# A nanobody against glutaredoxin, swap by swap

The starting design was a 125-residue nanobody set against glutaredoxin.

Target sequence: MTQNDVMIYSLSTCSHCKSTKRLLNECSVAYDFVDVDLTTGDERKAILDDIKKINPNCTFPTIKINDRVIVGYKEQEIREALGIS

Starting nanobody: QVQLQESGGGLVQPGGSLRLSCAASGLFYLIKTYGWFRQAPGKEREFVAMIKKRTGSTDYADSVKGRFTISRDNGKNTVYLQMDSLKPEDTAVYYCAAERSGLLGNPTFSGFDSWGQGTQVTVSS

The two are predicted to dock like this:
Amino acid sequence: MTQNDVMIYSLSTCSHCKSTKRLLNECSVAYDFVDVDLTTGDERKAILDDIKKINPNCTFPTIKINDRVIVGYKEQEIREALGIS
Amino acid sequence: QVQLQESGGGLVQPGGSLRLSCAASGLFYLIKTYGWFRQAPGKEREFVAMIKKRTGSTDYADSVKGRFTISRDNGKNTVYLQMDSLKPEDTAVYYCAAERSGLLGNPTFSGFDSWGQGTQVTVSS
């Protein structure tokens, strides 16, 4: 089974962010995430800067799977990037 | 990709003090737990101290309790190890470590997934 490097930049109250986490949980896929709305100061700035490098519009969720970036909850694209049906 | 860089090592006399620093960079915002480990020549790496980034909760190896204090400054993305009452048996390379997953119920070195290069501490008369 291929191990993926999965990162979700999210907001704790965002429904599409929750849907992304739910999909990955149901598929038993390990992932990192950060709820940007729960951070402050220089930490938040660093996160927003990193998001803008891969999604200039800085919208949520921004999902990185290995070298692949998916903006928004796009289940089929997420499954394809993870190699699952 | 969390990068960790230690500093503050050196030579100190028995009974002296030293303060180690470890600066985090890269994906530092994913860190859940900072740790300090050490390795003396010919020995296995051993746990020294840890601190949970969010809560500040700490744990220490029995051999350093009461002498060493771990702390962190989340605003500077830095963790510290204050070492007081140093003994020759504290001589080692000290490693800063970080755990990203938050799955460490009990702090073990196997859960730490990011490591610094180490800084030498030598306690000698």

Numbering runs sequentially along each chain, not by an antibody scheme. All structures were computed, and each outcome came from comparing predicted interfaces, not from measurement.

CDR1 supplied the packing. Binder Tyr29 lay against the target's strand residues Tyr9 and Val34 and helix residues Glu43, Ile47 and Asp50, hydrogen-bonding to Tyr9 and Asp50. Beside it, Phe28 rested on target Glu43 and Ala46, and Leu30 on target Met7 and Asp32. Two salt bridges completed the site, from CDR2 Lys53 to target Glu43 and from CDR3 Arg100 to target Asp32.

## 1. p.Tyr29Leu and p.Lys53Gly

These swaps replaced the binder's hydrogen-bonding tyrosine and the lysine paired with target Glu43. They were expected to lower affinity sharply relative to the start. No reliable pose emerged, perhaps because leucine has no hydroxyl and glycine cannot replace a charged side chain.

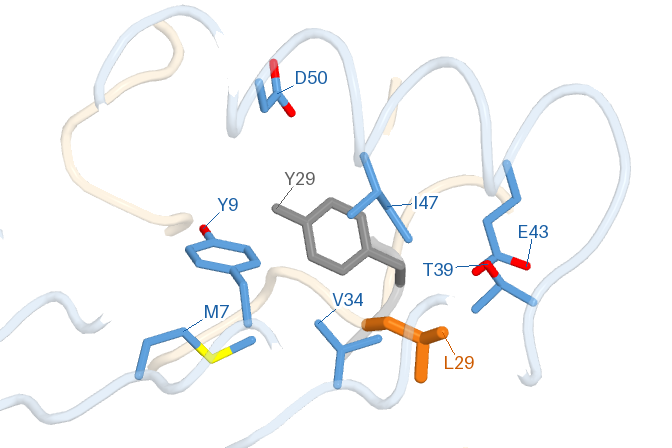
The p.Tyr29Leu swap near target Tyr9, Val34 and Asp50, with the old side chain gray, the new one orange and target residues blue. Dashes in these pictures mark polar contacts in a single prediction; the text counts only contacts that most of the models share.

## 2. p.Leu30Ile, p.Ser101Arg and p.Leu103Tyr

Binder Leu30 touched target Met7 and Asp32, while Ser101 and Leu103 in CDR3 had no steady partners. The model estimated that the swaps boosted binding, and this variant became the current lead.

Ile30 kept both contacts, Arg101 reached target Phe33, and Tyr103 lay against target Asn25 and Tyr31, with a main-chain hydrogen bond to the latter. The wider CDR3 footprint plausibly helped, though no swap was tested alone.

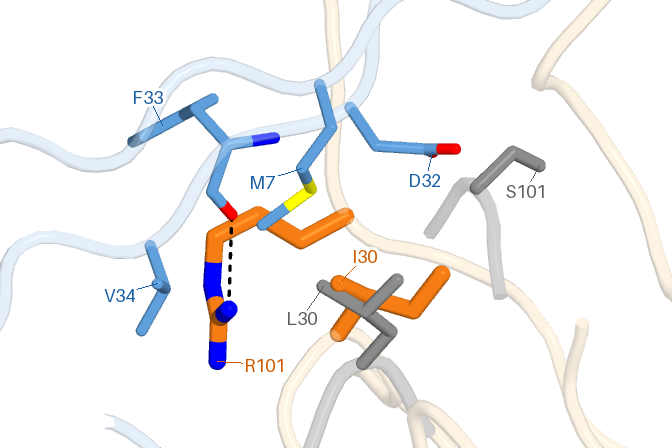
The p.Leu30Ile and p.Ser101Arg swaps beside target Met7, Asp32 and Phe33.

## 3. p.Ile30Tyr, p.Lys53His and p.Arg100Lys

Binder Ile30 sat on target Met7 and Asp32, while Lys53 and Arg100 made the two salt bridges. The predicted outcome was a large loss of affinity, with no dependable pose. Tyrosine may have been too bulky, mostly neutral histidine a poor partner for an acid, or lysine too short to replace arginine.

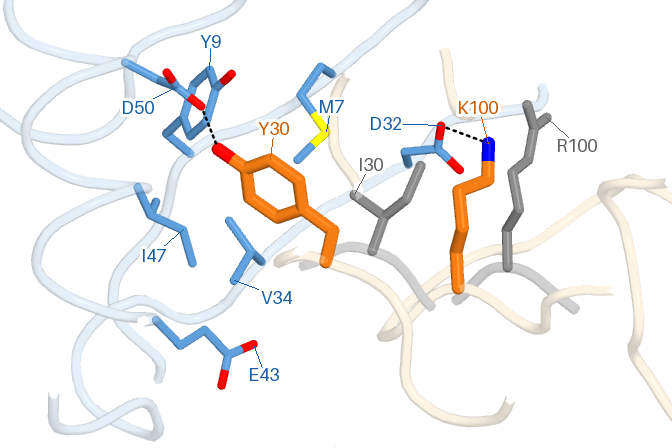
The p.Ile30Tyr and p.Arg100Lys swaps near target Met7 and Asp32.

## 4. p.Phe28Leu and p.Arg100Leu

Binder Phe28 leaned on the target helix, and Arg100 paired with target Asp32. This variant's predicted affinity sank far below the current lead's. Its placement was uncertain, but losing the ring, the charge or both could explain the drop.

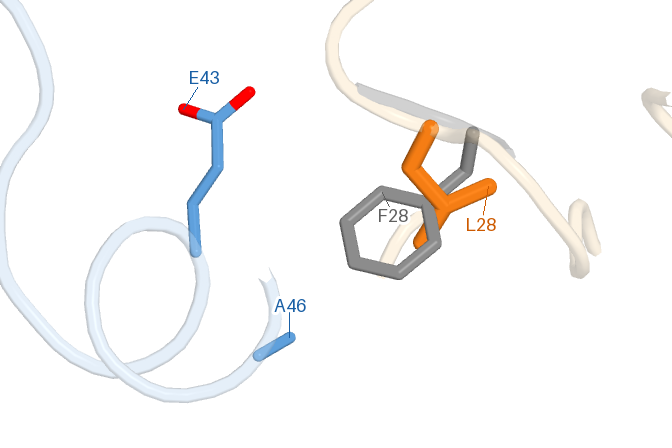
The p.Phe28Leu swap, laid onto the earlier pose, by target Glu43 and Ala46.

## 5. p.Leu27Gly and p.Tyr29Ala

Binder Leu27 only grazed target Asp50, whereas Tyr29 spanned strands and helix. The pair was computed to be strongly unfavorable, and the binder found no convincing position. Removing the tyrosine seemed the likelier cause, although glycine could also have loosened CDR1.

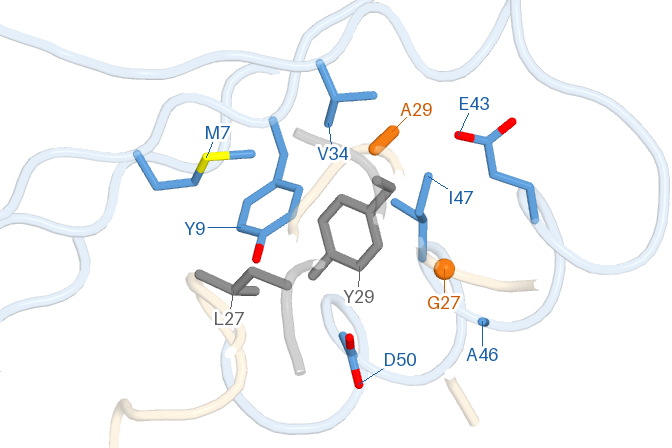
The p.Tyr29Ala and p.Leu27Gly swaps near target Tyr9, Ile47 and Asp50.

## 6. p.Glu99Gln and p.Phe109Glu

Neither of these CDR3 residues touched the target consistently. The swaps were expected to raise affinity, and both were carried forward.

The new side chains made no steady contact either, but the pose shifted. Binder Lys32 now lay against target Phe33 and hydrogen-bonded to its backbone, and binder Arg54 added a salt bridge to target Glu43. In exchange, Phe28 left target Ala46, Arg101 left target Phe33, and Tyr103 lost its main-chain bond. The benefit was presumably indirect, through this reseating.

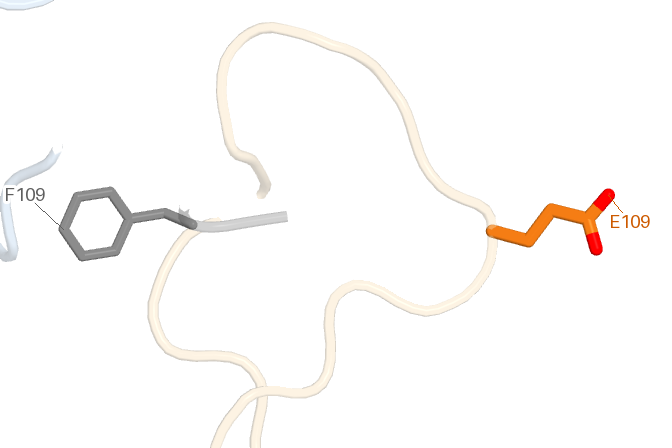
The p.Phe109Glu swap, with the old binder laid onto the new pose and no target residue close enough to draw.

## 7. p.Phe28Val, p.Tyr29Phe and p.Lys32Arg

Binder Phe28 touched target Glu43, Tyr29 bonded to target Tyr9 and Asp50, and Lys32 held target Phe33. The model estimated that these swaps greatly diminished binding, and it gave no trustworthy pose. Phenylalanine lacks the hydroxyl for tyrosine's hydrogen bonds, a plausible cause that could not be separated from the other two swaps.

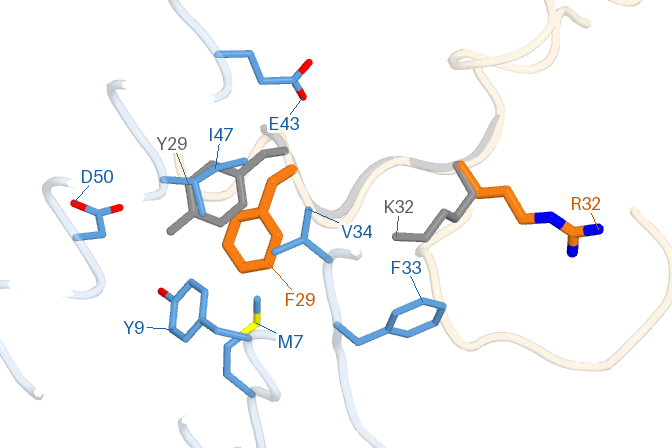
The p.Tyr29Phe and p.Lys32Arg swaps, laid onto the earlier pose, near target Tyr9, Phe33 and Asp50.

## 8. p.Gly105Ser and p.Pro107Arg

Gly105 and Pro107 in CDR3 had no regular target partners. The prediction was a gain of affinity, making this variant the current lead. Neither new residue acquired a partner, so contacts did not explain it. Replacing glycine and proline may have altered the loop's preferred shape.

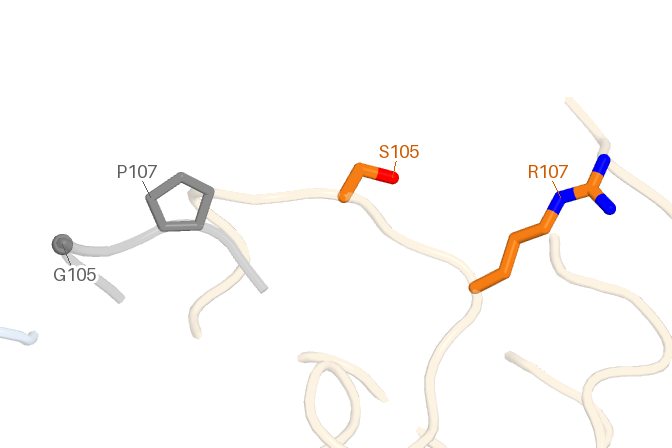
The p.Gly105Ser and p.Pro107Arg swaps, with the old binder laid onto the new pose and no target residue nearby.

## 9. p.Phe28Thr and p.Thr108Pro

Binder Phe28 rested on target Glu43, while Thr108 made no lasting contact. The variant's modelled affinity fell far below the current lead's.

Neither new residue engaged the target, and the pose moved, parting binder Lys32 from target Phe33 and binder Arg101 from a contact it had acquired with target Ala30. The missing ring or a proline-stiffened CDR3 could have been responsible.

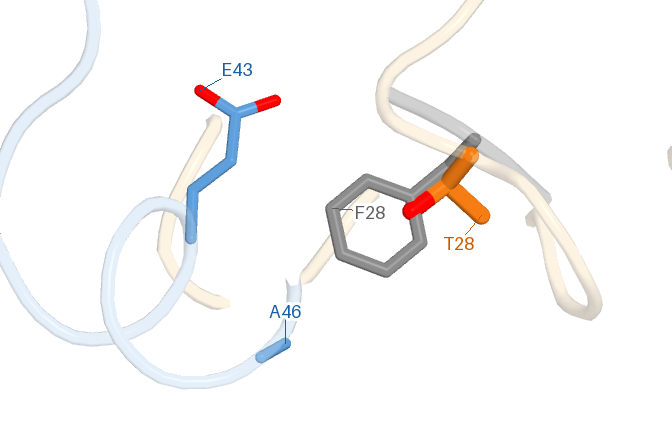
The p.Phe28Thr swap beside target Glu43 and Ala46.

## 10. p.Phe28Thr and p.Thr33Ala

The ring on target Glu43 was replaced again, along with binder Thr33, which had no steady partner. The combination was predicted to be unfavorable. Neither new residue held a contact, and binder Arg54 traded its salt bridge with Glu43 for packing against target Leu38, suggesting a poorer hold on that glutamate.

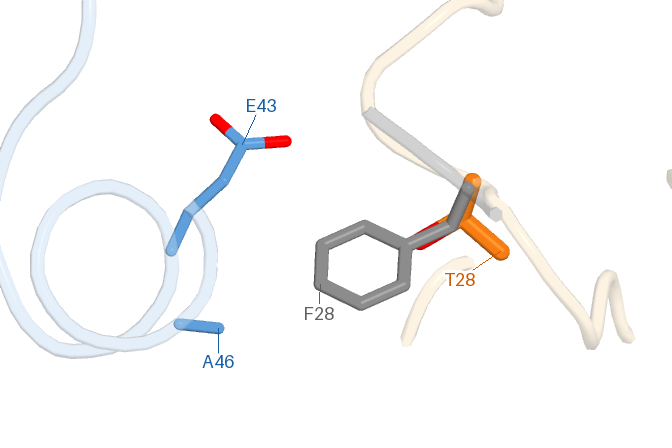
The p.Phe28Thr swap with target Glu43 and Ala46.

## 11. p.Thr33Ala and p.Thr108Pro

This variant changed both binder threonines, neither a steady contact, and left Phe28 alone. It was expected to lower affinity. No change in contacts accounted for that, but it meant the previous two losses could not be laid on p.Phe28Thr alone.

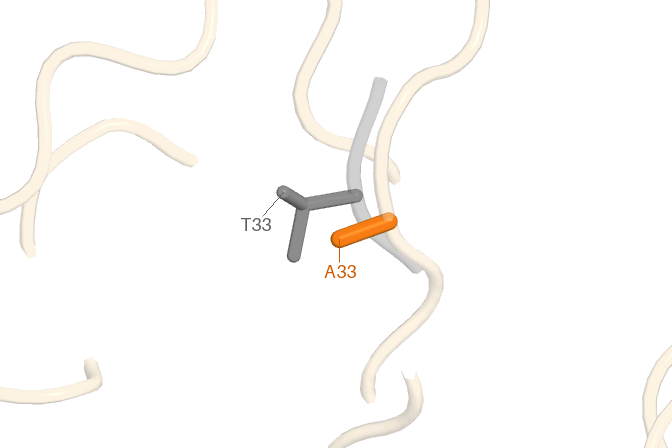
The p.Thr33Ala swap, with no target residue close enough to draw.

## 12. p.Phe28Thr and p.Gly111Asn

Binder Phe28 covered target Glu43, and Gly111 had no consistent contact. The model estimated that the swaps diminished binding greatly. Neither replacement settled against the target. Threonine was probably too short to stand in for the ring, and asparagine may have strained the CDR3 backbone.

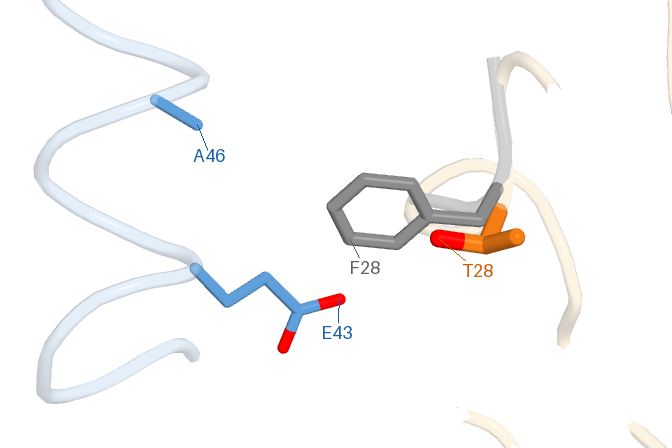
The p.Phe28Thr swap near target Glu43 and Ala46.

## 13. p.Phe28Thr and p.Phe112Tyr

Of these two binder phenylalanines, only Phe28 had a steady partner, target Glu43. A large loss of affinity was predicted, with no reliable pose. The added hydroxyl at 112 was the milder change chemically, so suspicion fell mainly on position 28.

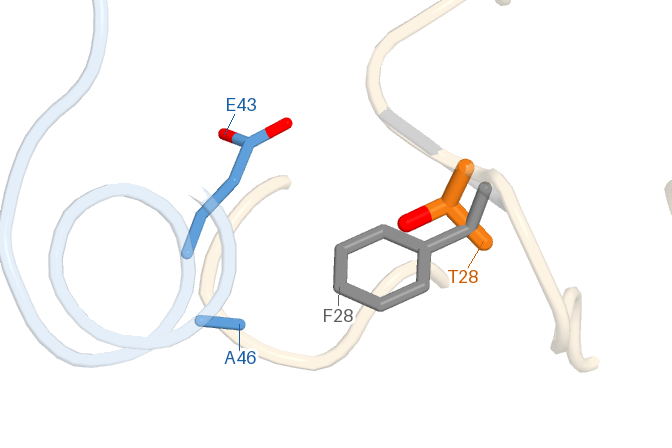
The p.Phe28Thr swap, laid onto the earlier pose, by target Glu43 and Ala46.

## 14. p.Lys52Glu, p.Asn106Leu and p.Asp113Gln

None of these binder residues contacted the target steadily. The variant's computed affinity dropped far below the current lead's.

The replacements gained no partners, while binder Tyr29 lost target Met7, and Arg101 lost both target Tyr31 and a salt bridge to target Asp32. Possibly a glutamate beside Lys53 and Arg54 offset the positive charge CDR2 presented to this acidic site.

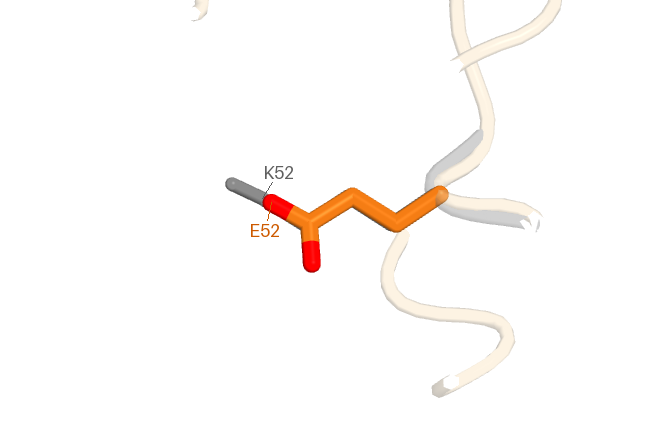
The p.Lys52Glu swap, with the old binder laid onto the new pose and no target residue nearby.

## 15. p.Lys32Val, p.Arg54Met and p.Arg101Val

Binder Lys32 held target Phe33, Arg54 paired with target Glu43, and Arg101 met target Ala30, Tyr31 and Asp32. The trio was predicted to be strongly unfavorable, and the binder could not be placed with confidence. Neutral replacements could form neither the two salt bridges nor lysine's hydrogen bond, which probably mattered.

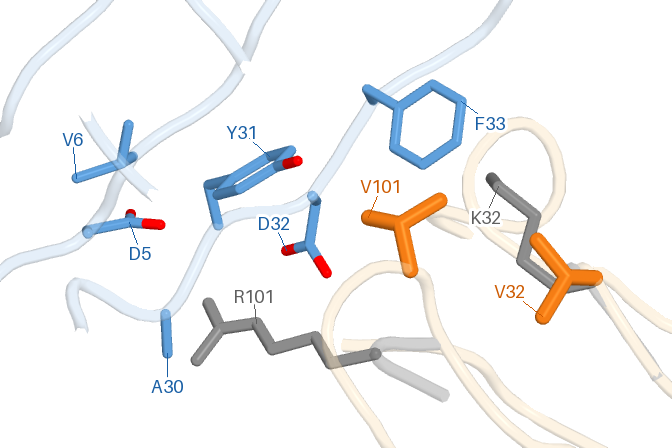
The p.Arg101Val and p.Lys32Val swaps, laid onto the earlier pose, near target Ala30, Tyr31, Asp32 and Phe33.

## 16. p.Phe28Thr and p.Gly102Ser

Binder Phe28, on target Glu43, was swapped together with Gly102, which lacked a stable contact. The pair was expected to lower affinity sharply, and no clear pose emerged. Every variant lacking Phe28 had fared worse, which implicated the ring without isolating it.

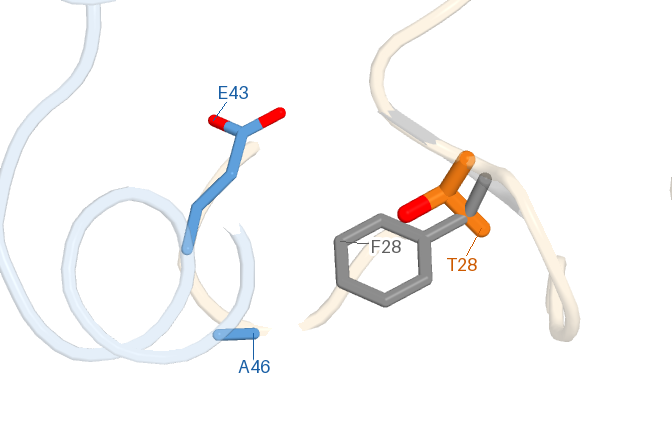
The p.Phe28Thr swap, laid onto the earlier pose, beside target Glu43 and Ala46.

## What the target wants from a binder

The best design was variant 8, which combined its own swaps with those of variants 2 and 6. It was predicted to bind far better than the start, with moderate confidence in the modelled interface.

Final nanobody: QVQLQESGGGLVQPGGSLRLSCAASGLFYIIKTYGWFRQAPGKEREFVAMIKKRTGSTDYADSVKGRFTISRDNGKNTVYLQMDSLKPEDTAVYYCAAQRRGYLSNRTESGFDSWGQGTQVTVSS

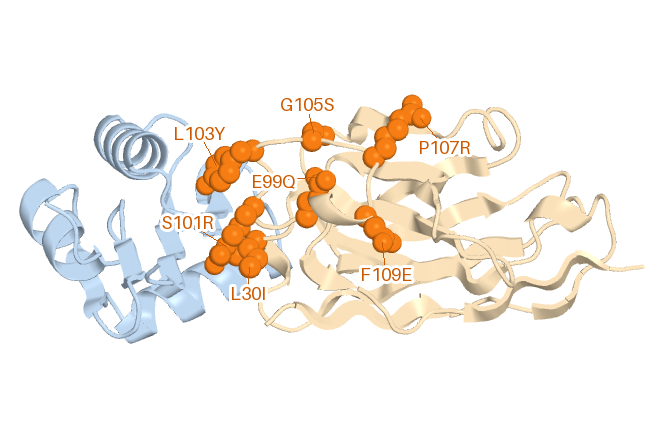
The final complex, with the target pale blue, the binder pale orange and side chains that differ from the start as orange spheres.

The predictions favored a CDR1 core with phenylalanine at 28 against target Glu43, tyrosine at 29 packed between strands and helix and bonded to target Tyr9 and Asp50, and a branched aliphatic residue at 30 on target Met7 and Asp32. Around it they favored long basic side chains: Lys53 and Arg54 for target Glu43, Arg100 and Arg101 for target Asp32, and Lys32 for the backbone of target Phe33.

With the caveat that swaps always came in groups, the predictions argued against shrinking either aromatic residue, enlarging position 30 or stripping those positive charges. Swaps away from the contacts went both ways, so such positions should not be assumed to be free.